Q: A phenylalanine on one of the target's helices is ringed by binder side chains. The target is the BTB domain of Xenopus laevis inhibitor of Bruton tyrosine kinase, and its partner is an 83-residue minibinder.

Target: HDVTFQVGTKIFPAHKYILALRCDFFSKLFSSGEINSLDFPEVHQKGEDAAGCDLFVIEKIPPELFSHVLQFIYSDTCDMLL

Starting binder: MSAAERELARRKKKKLPMLFMRSGYLINILKENPGDGAAKKELEKKLNEIEEAIAIPKKLMPNFSSAPSIMFRMLKKRYKEIQ

Predicted complex (target, then binder):
């Protein structure tokens, strides 16, 4: 993995290319060098974690909701032939 | 199902994560500031967008996950709890 999300006290490692491919939000998030707080007030980039992965803190969102969002993104079948 | 319908379903699926995250954020804002009429209007619009965005892929894609419906029910429950 190359990105880590901290949501409350929970840590969620993830893969940028999967998130960007399957989610417009993450595609925009990873394509810019700086997050516009007016567009994404819930997300703050905090440099890197100890393993060298990009670290994002997500505020005011339940960790359980974020977990389900990630599971939805990762479980979705990429249908590039449609 | 037509190619146009498949593309619409795909586009709606790609928007769902943002809609869920933004809605969760807005509910928390309203929990902290119940009088924020602009946040309330935006949240209700996002919840309607989620409902529509789930319906289209669910109708058109036989293997579409139940996870979005579960998350939508979570959001509605949380919104009801702060009203």
């Amino acid at each position: 993995h190359d990105v880590t999300f901290q949501v409350g006290t929970k840590i969620f490692p993830a893969h940028k290319y999967i998130l960007a491919l399957r989610c417009d939000f993450f595609s925009k998030l990873f394509s810019s060098g700086e997050i516009n707080s007016l567009d994404f007030p819930e997300v703050h980039q905090k440099g890197e974690d100890a393993a060298g992965c990009d670290l994002f803190v997500i505020e005011k969102i339940p960790p359980e909701l974020f977990s389900h969002v990630l599971q939805f993104i990762y479980s979705d079948t990429c249908d590039m032939l449609l | 199902m037509s190619a146009a319908e498949r593309e619409l379903a795909r586009r709606k699926k790609k928007k769902l994560p943002m809609l869920f995250m933004r809605s969760g954020y807005l509910i928390n804002i309203l929990k902290e500031n119940p009088g924020d009429g602009a946040a309330k209007k935006e949240l209700e619009k996002k919840l309607n967008e989620i409902e529509e965005a789930i319906a289209i892929p669910k109708k058109l894609m036989p293997n579409f996950s139940s996870a979005p419906s579960i998350m939508f029910r979570m959001l509605k429950k949380r919104y009801k709890e702060i009203q």

How do they meet?

A: All structures and outcomes here are model predictions, untested by experiment. The binder's first and third helices and a loop surround that phenylalanine, target F72. The first helix also reaches target F25, E42 and K60.

Q: What do binder swaps R22Y and Y25H do in the first helix?

A: R22 forms a salt bridge with target E42, and Y25 lies against target P41, E42 and K60. The modelled interface deteriorates. Both new rings meet target F40, and H25 keeps K60, but neither holds E42, which probably matters.

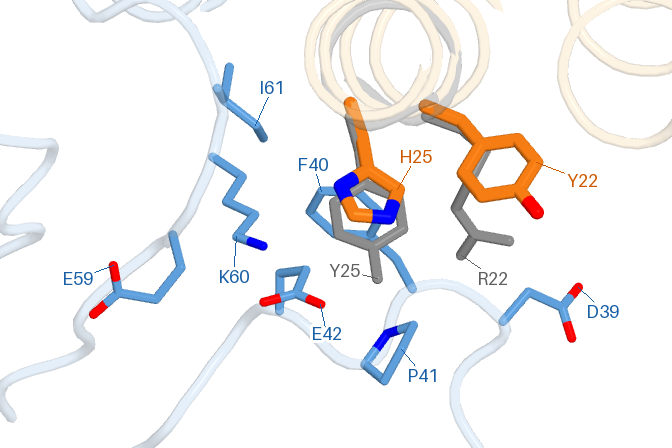
R22Y and Y25H near target F40, P41, E42 and K60, with old side chains gray, new ones orange and target residues blue. Each close-up shows one of several predicted models, with close polar atoms joined by dashes; the text goes by what most predictions agree on, which may be fewer bonds.

Q: How about F20Q with M71K?

A: F20 only grazes target L65 and V69, while third-helix M71 rests on both, plus H68 and F72. This mutant is predicted to bind far more weakly. The pose shifts, Q20 stays peripheral, and K71 keeps only H68, hydrogen-bonding to its backbone. A charge probably suits this greasy patch poorly.

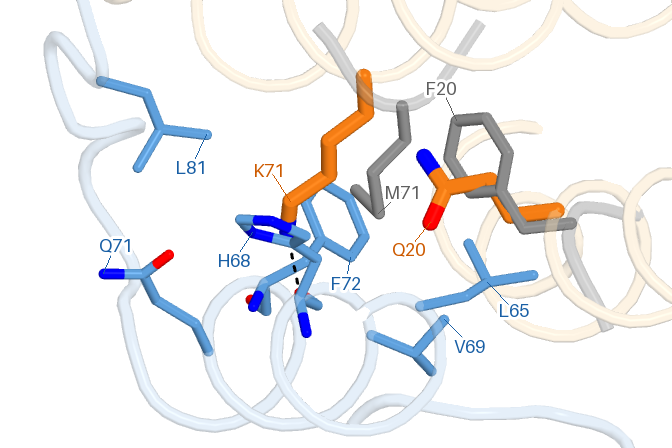
F20Q and M71K beside target L65, H68, V69 and F72.

Q: And G24A with A38K?

A: G24 brushes target K60 and L65; second-helix A38 has no lasting contact. The modelled interface is about as good as before. A24's methyl reaches target I61 without evident benefit, and K38 stays unengaged.

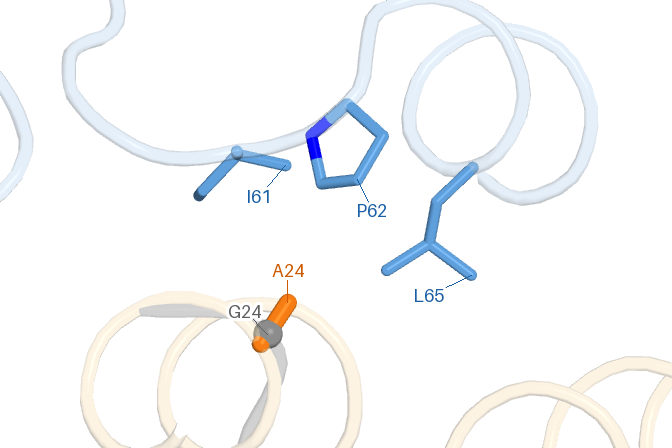
G24A near target I61, P62 and L65.

Q: What about R6K and N28E?

A: In the first helix, R6 has no stable partner and N28 leans on target K60. Predicted binding hardly changes. K6 touches target L82, and E28 stays against K60 without forming a salt bridge, despite their opposite charges.

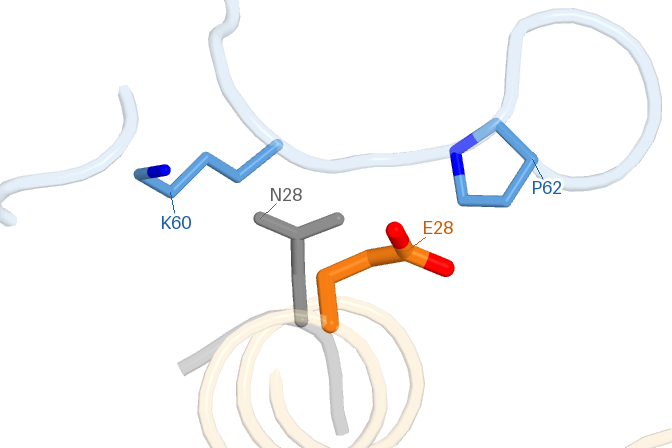
N28E beside target K60 and P62.

Q: Suppose G24A comes with F20L?

A: Both old residues only skim the surface around target L65. The modelled interface improves, making this the running best. L20 grazes L65 and A24 meets I61, while binder P17 gains target V69 and binder M21 gains target F26. Since G24A brings no gain alongside A38K, the smaller leucine may help the helix settle, alone or together with alanine.

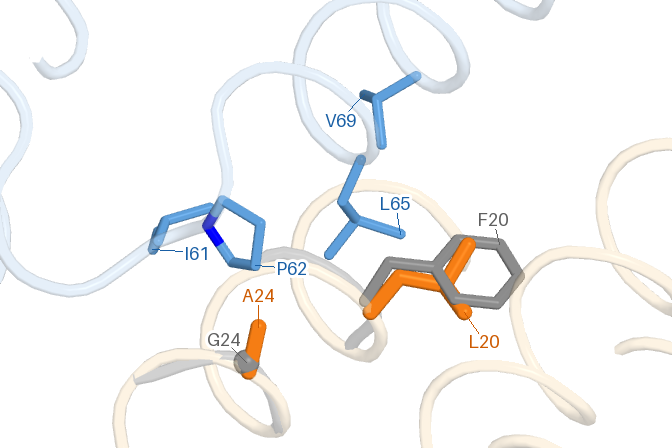
F20L and G24A near target I61, P62, L65 and V69.

Q: With those carried forward, what do K13E and R22P do?

A: First-helix K13 touches target F72 and pairs with D76. R22 touches target P41, bridges to E42 and hydrogen-bonds to the D39 backbone. The modelled interface deteriorates sharply. E13 puts a like charge beside D76, and P22 scarcely reaches E42. Both salt bridges vanish, and proline may also distort the helix.

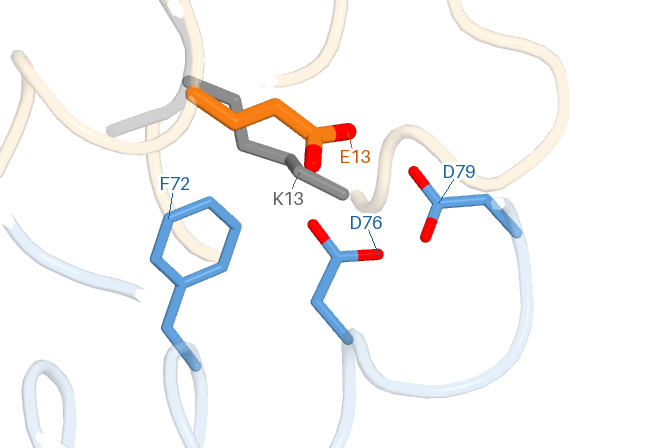
K13E near target F72, D76 and D79.

Q: What if M18 and M71 become phenylalanines, M18F and M71F?

A: First-helix M18 contacts target F25, and M71 covers target L65, H68 and V69. Weaker binding is predicted. F18 keeps F25, but F71 loses V69, and binder M74 leaves H68. A rigid ring may fit there less well than flexible methionine.

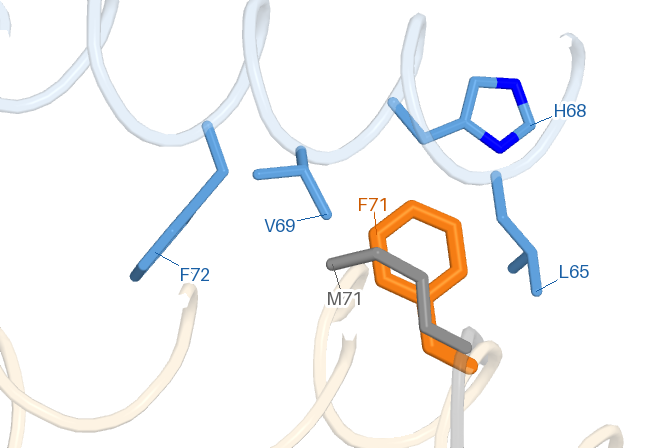
M71F among target L65, H68, V69 and F72.

Q: How do L16Q and F64W fare?

A: L16 in the first helix and F64 in the loop both touch target F72. The mutant is predicted to bind more weakly. Q16 retains the contact, but W64 finds no lasting partner and binder S65 loses F72. Poorer nonpolar cover for that ring is a plausible cause.

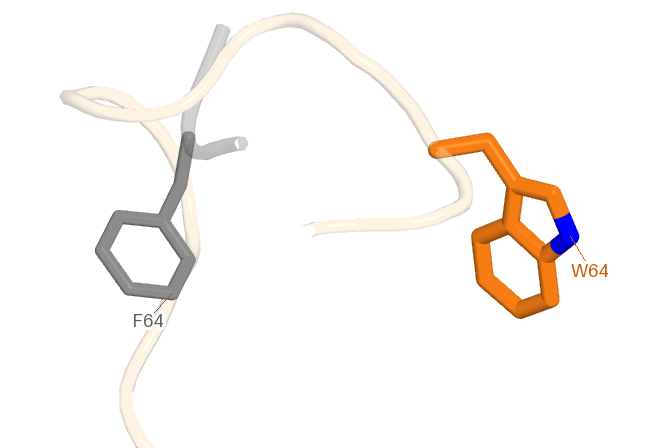
F64W, with the old binder laid onto the new pose and no target residue near enough to draw.

Q: And L20Y with P68M?

A: L20 brushes target L65, and third-helix P68 sits against target F72. Here the modelled interface deteriorates. Y20 only skims L65 and V69, M68 keeps F72, and binder S65 loses it. The contacts explain little, though restoring a ring at position 20 may undo the earlier gain.

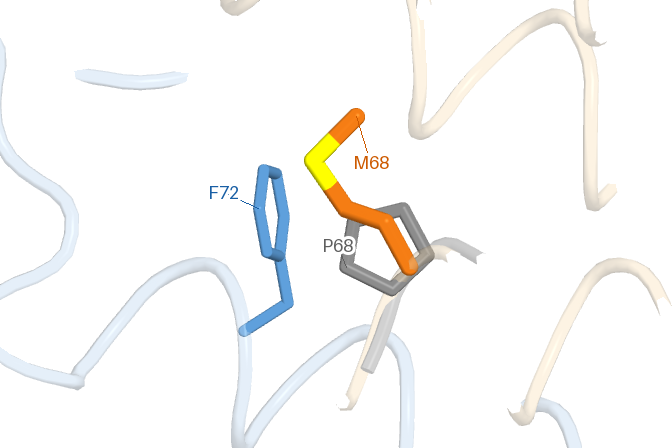
P68M beside target F72.

Q: What happens with L16R and Y25D?

A: L16 lies on target F72, and Y25 spans target P41, E42 and K60. Predicted binding is much weaker. No reliable arrangement emerges, so the new contacts are unknown. Both swaps put charges where nonpolar surface makes contact, and D25 might repel E42.

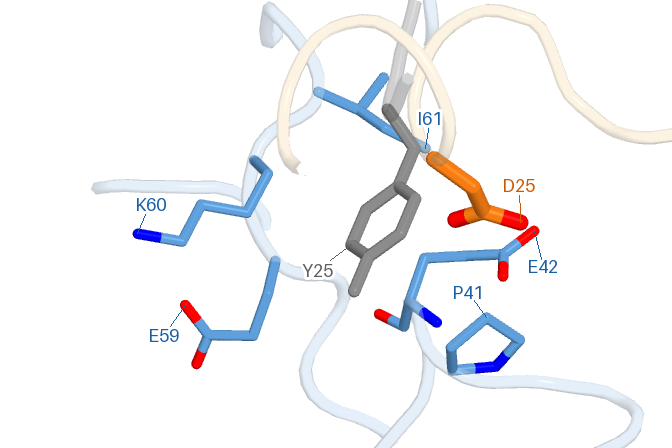
Y25D laid onto the earlier pose, near target P41, E42 and K60.

Q: What about P57L and A67L?

A: Neither P57, in the second helix, nor A67, in the third, holds onto the target. This mutant is predicted to bind more tightly and becomes the running best. L57 remains unengaged, whereas L67 reaches target H68, Q71 and F72. That added packing is the likelier cause, although removing a helical proline could also help.

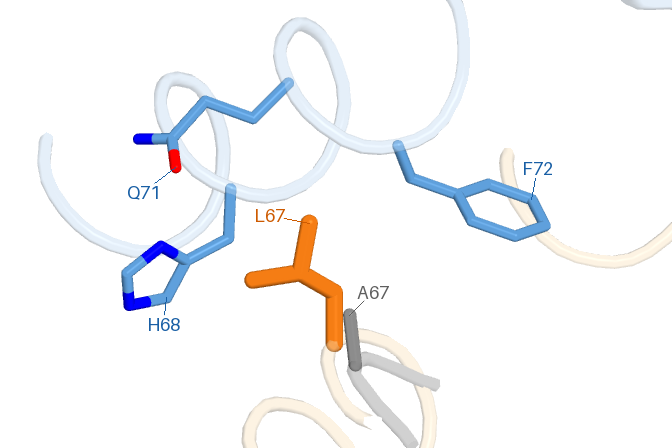
A67L beside target H68, Q71 and F72.

Q: From there, what do K13L and M21A do?

A: K13 pairs with target D76 and D79. First-helix M21 nestles among target F25, F26, I61, F66 and V69. The modelled interface deteriorates greatly. L13 touches target F72, C78 and L81 but cannot form salt bridges, and A21 just grazes I61 and L65. The mutant probably suffers from an emptied hydrophobic pocket, lost charge pairing or both.

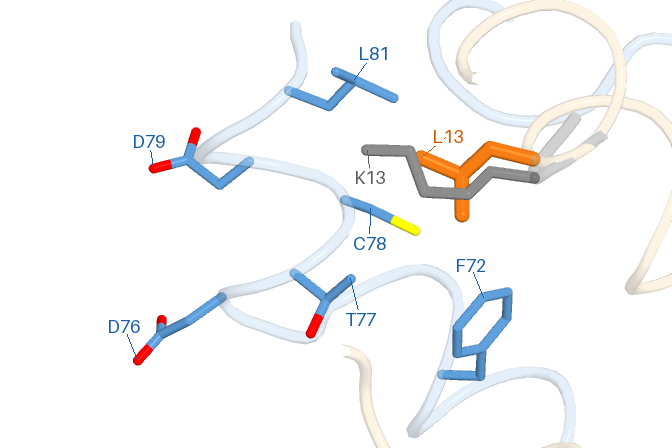
K13L near target F72, D76, C78, D79 and L81.

Q: And E52D with K59R?

A: These second-helix residues have no consistent target partners. Predicted binding stays level. The replacements keep their charges and also stay clear of the target, which likely explains it.

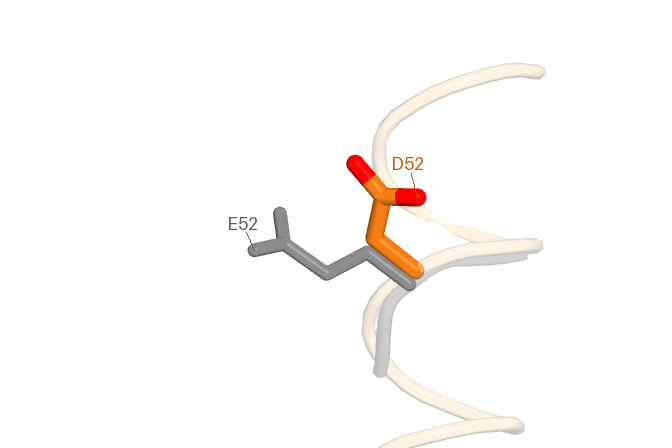
E52D, with no target residue close enough to draw.

Q: How about R22K and I70L?

A: R22 engages target E42 and the D39 backbone, while third-helix I70 brushes target H68. The modelled interface improves, and both swaps enter the running best. K22 preserves the salt bridge and hydrogen bond and adds target F25, while L70 settles against H68. Either may contribute closer packing with the charge pairing intact.

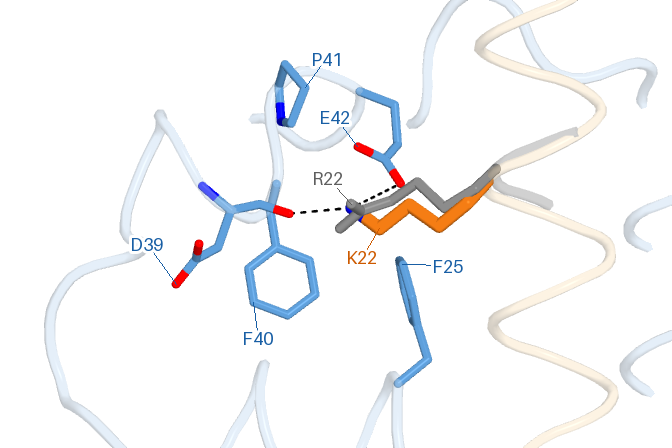
R22K near target F25, D39 and E42.

Q: What follows from P17E and M71Q?

A: First-helix P17 is tucked against target C23, F72 and I73, and M71 against target L65, H68 and V69. Far weaker binding is predicted. The model cannot place this mutant with any certainty. Both swaps bring polar groups to largely hydrophobic surfaces, where shedding water is probably costly.

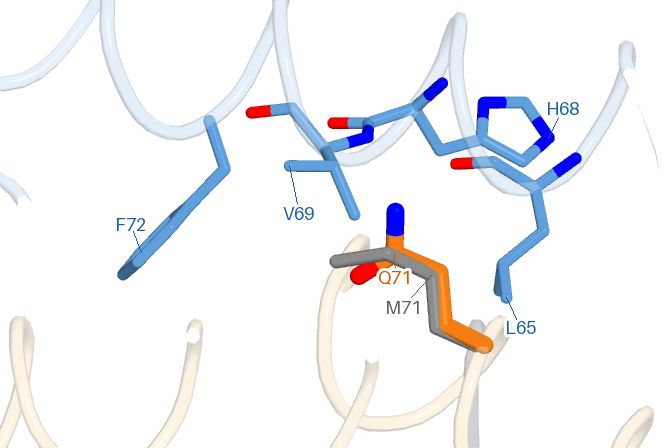
M71Q laid onto the earlier pose, near target L65, H68, V69 and F72.

Q: What of N28M and I29M?

A: Both first-helix residues lean on target K60. The modelled interface holds steady. The methionines keep that contact, suggesting this edge accepts varied side chains.

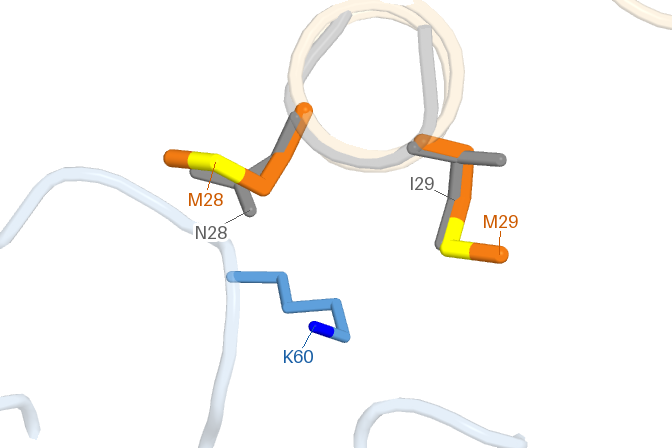
N28M and I29M beside target K60.

Q: And E32D with P68A?

A: First-helix E32 forms a salt bridge with target K60, and P68 touches target F72. Predicted binding is essentially unchanged. The shorter D32 and A68 only graze those partners, so neither original contact appears essential, although binder M71 gains F72 and may compensate.

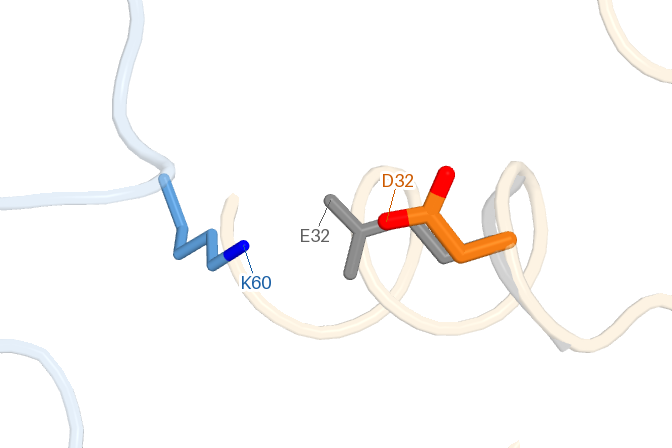
E32D beside target K60.

Q: Which design comes out best overall?

A: The one carrying F20L, G24A, P57L, A67L, R22K and I70L. Its modelled interface is confidently placed, and it is predicted to bind far more tightly than the start.

Final binder: MSAAERELARRKKKKLPMLLMKSAYLINILKENPGDGAAKKELEKKLNEIEEAIAILKKLMPNFSSLPSLMFRMLKKRYKEIQ

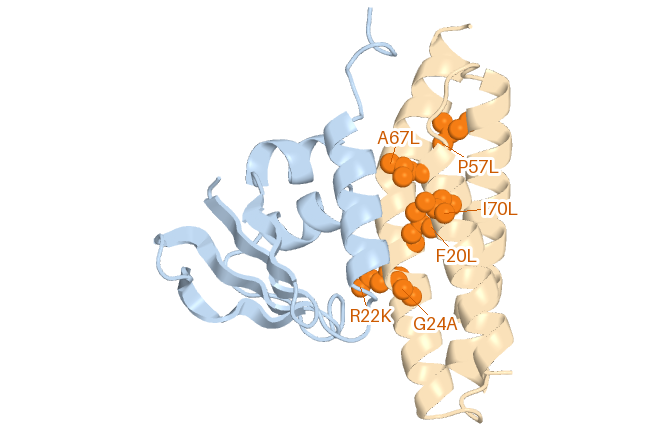
The final complex, with the target pale blue, the binder pale orange and side chains that differ from the start as orange spheres.

Q: What does this target want from a binder?

A: Swaps come in pairs, so individual roles remain inferences. The predictions favor a nonpolar center: binder M21 in the pocket by target F25 and F66, P17 against C23 and I73, and M71 over L65 and V69. They also favor binder L16, F64 and L67 around target F72, L70 against H68, and leucine over a ring at position 20.

At the rim, they favor positive charges at binder positions 13 and 22, facing target D76 and E42, with tyrosine at 25. Positions 28, 29 and 32, by target K60, look tolerant. They disfavor polar groups at 16, 17 or 71, shrinking M21, bulkier rings at 64 or 71, and acids facing the target's acids.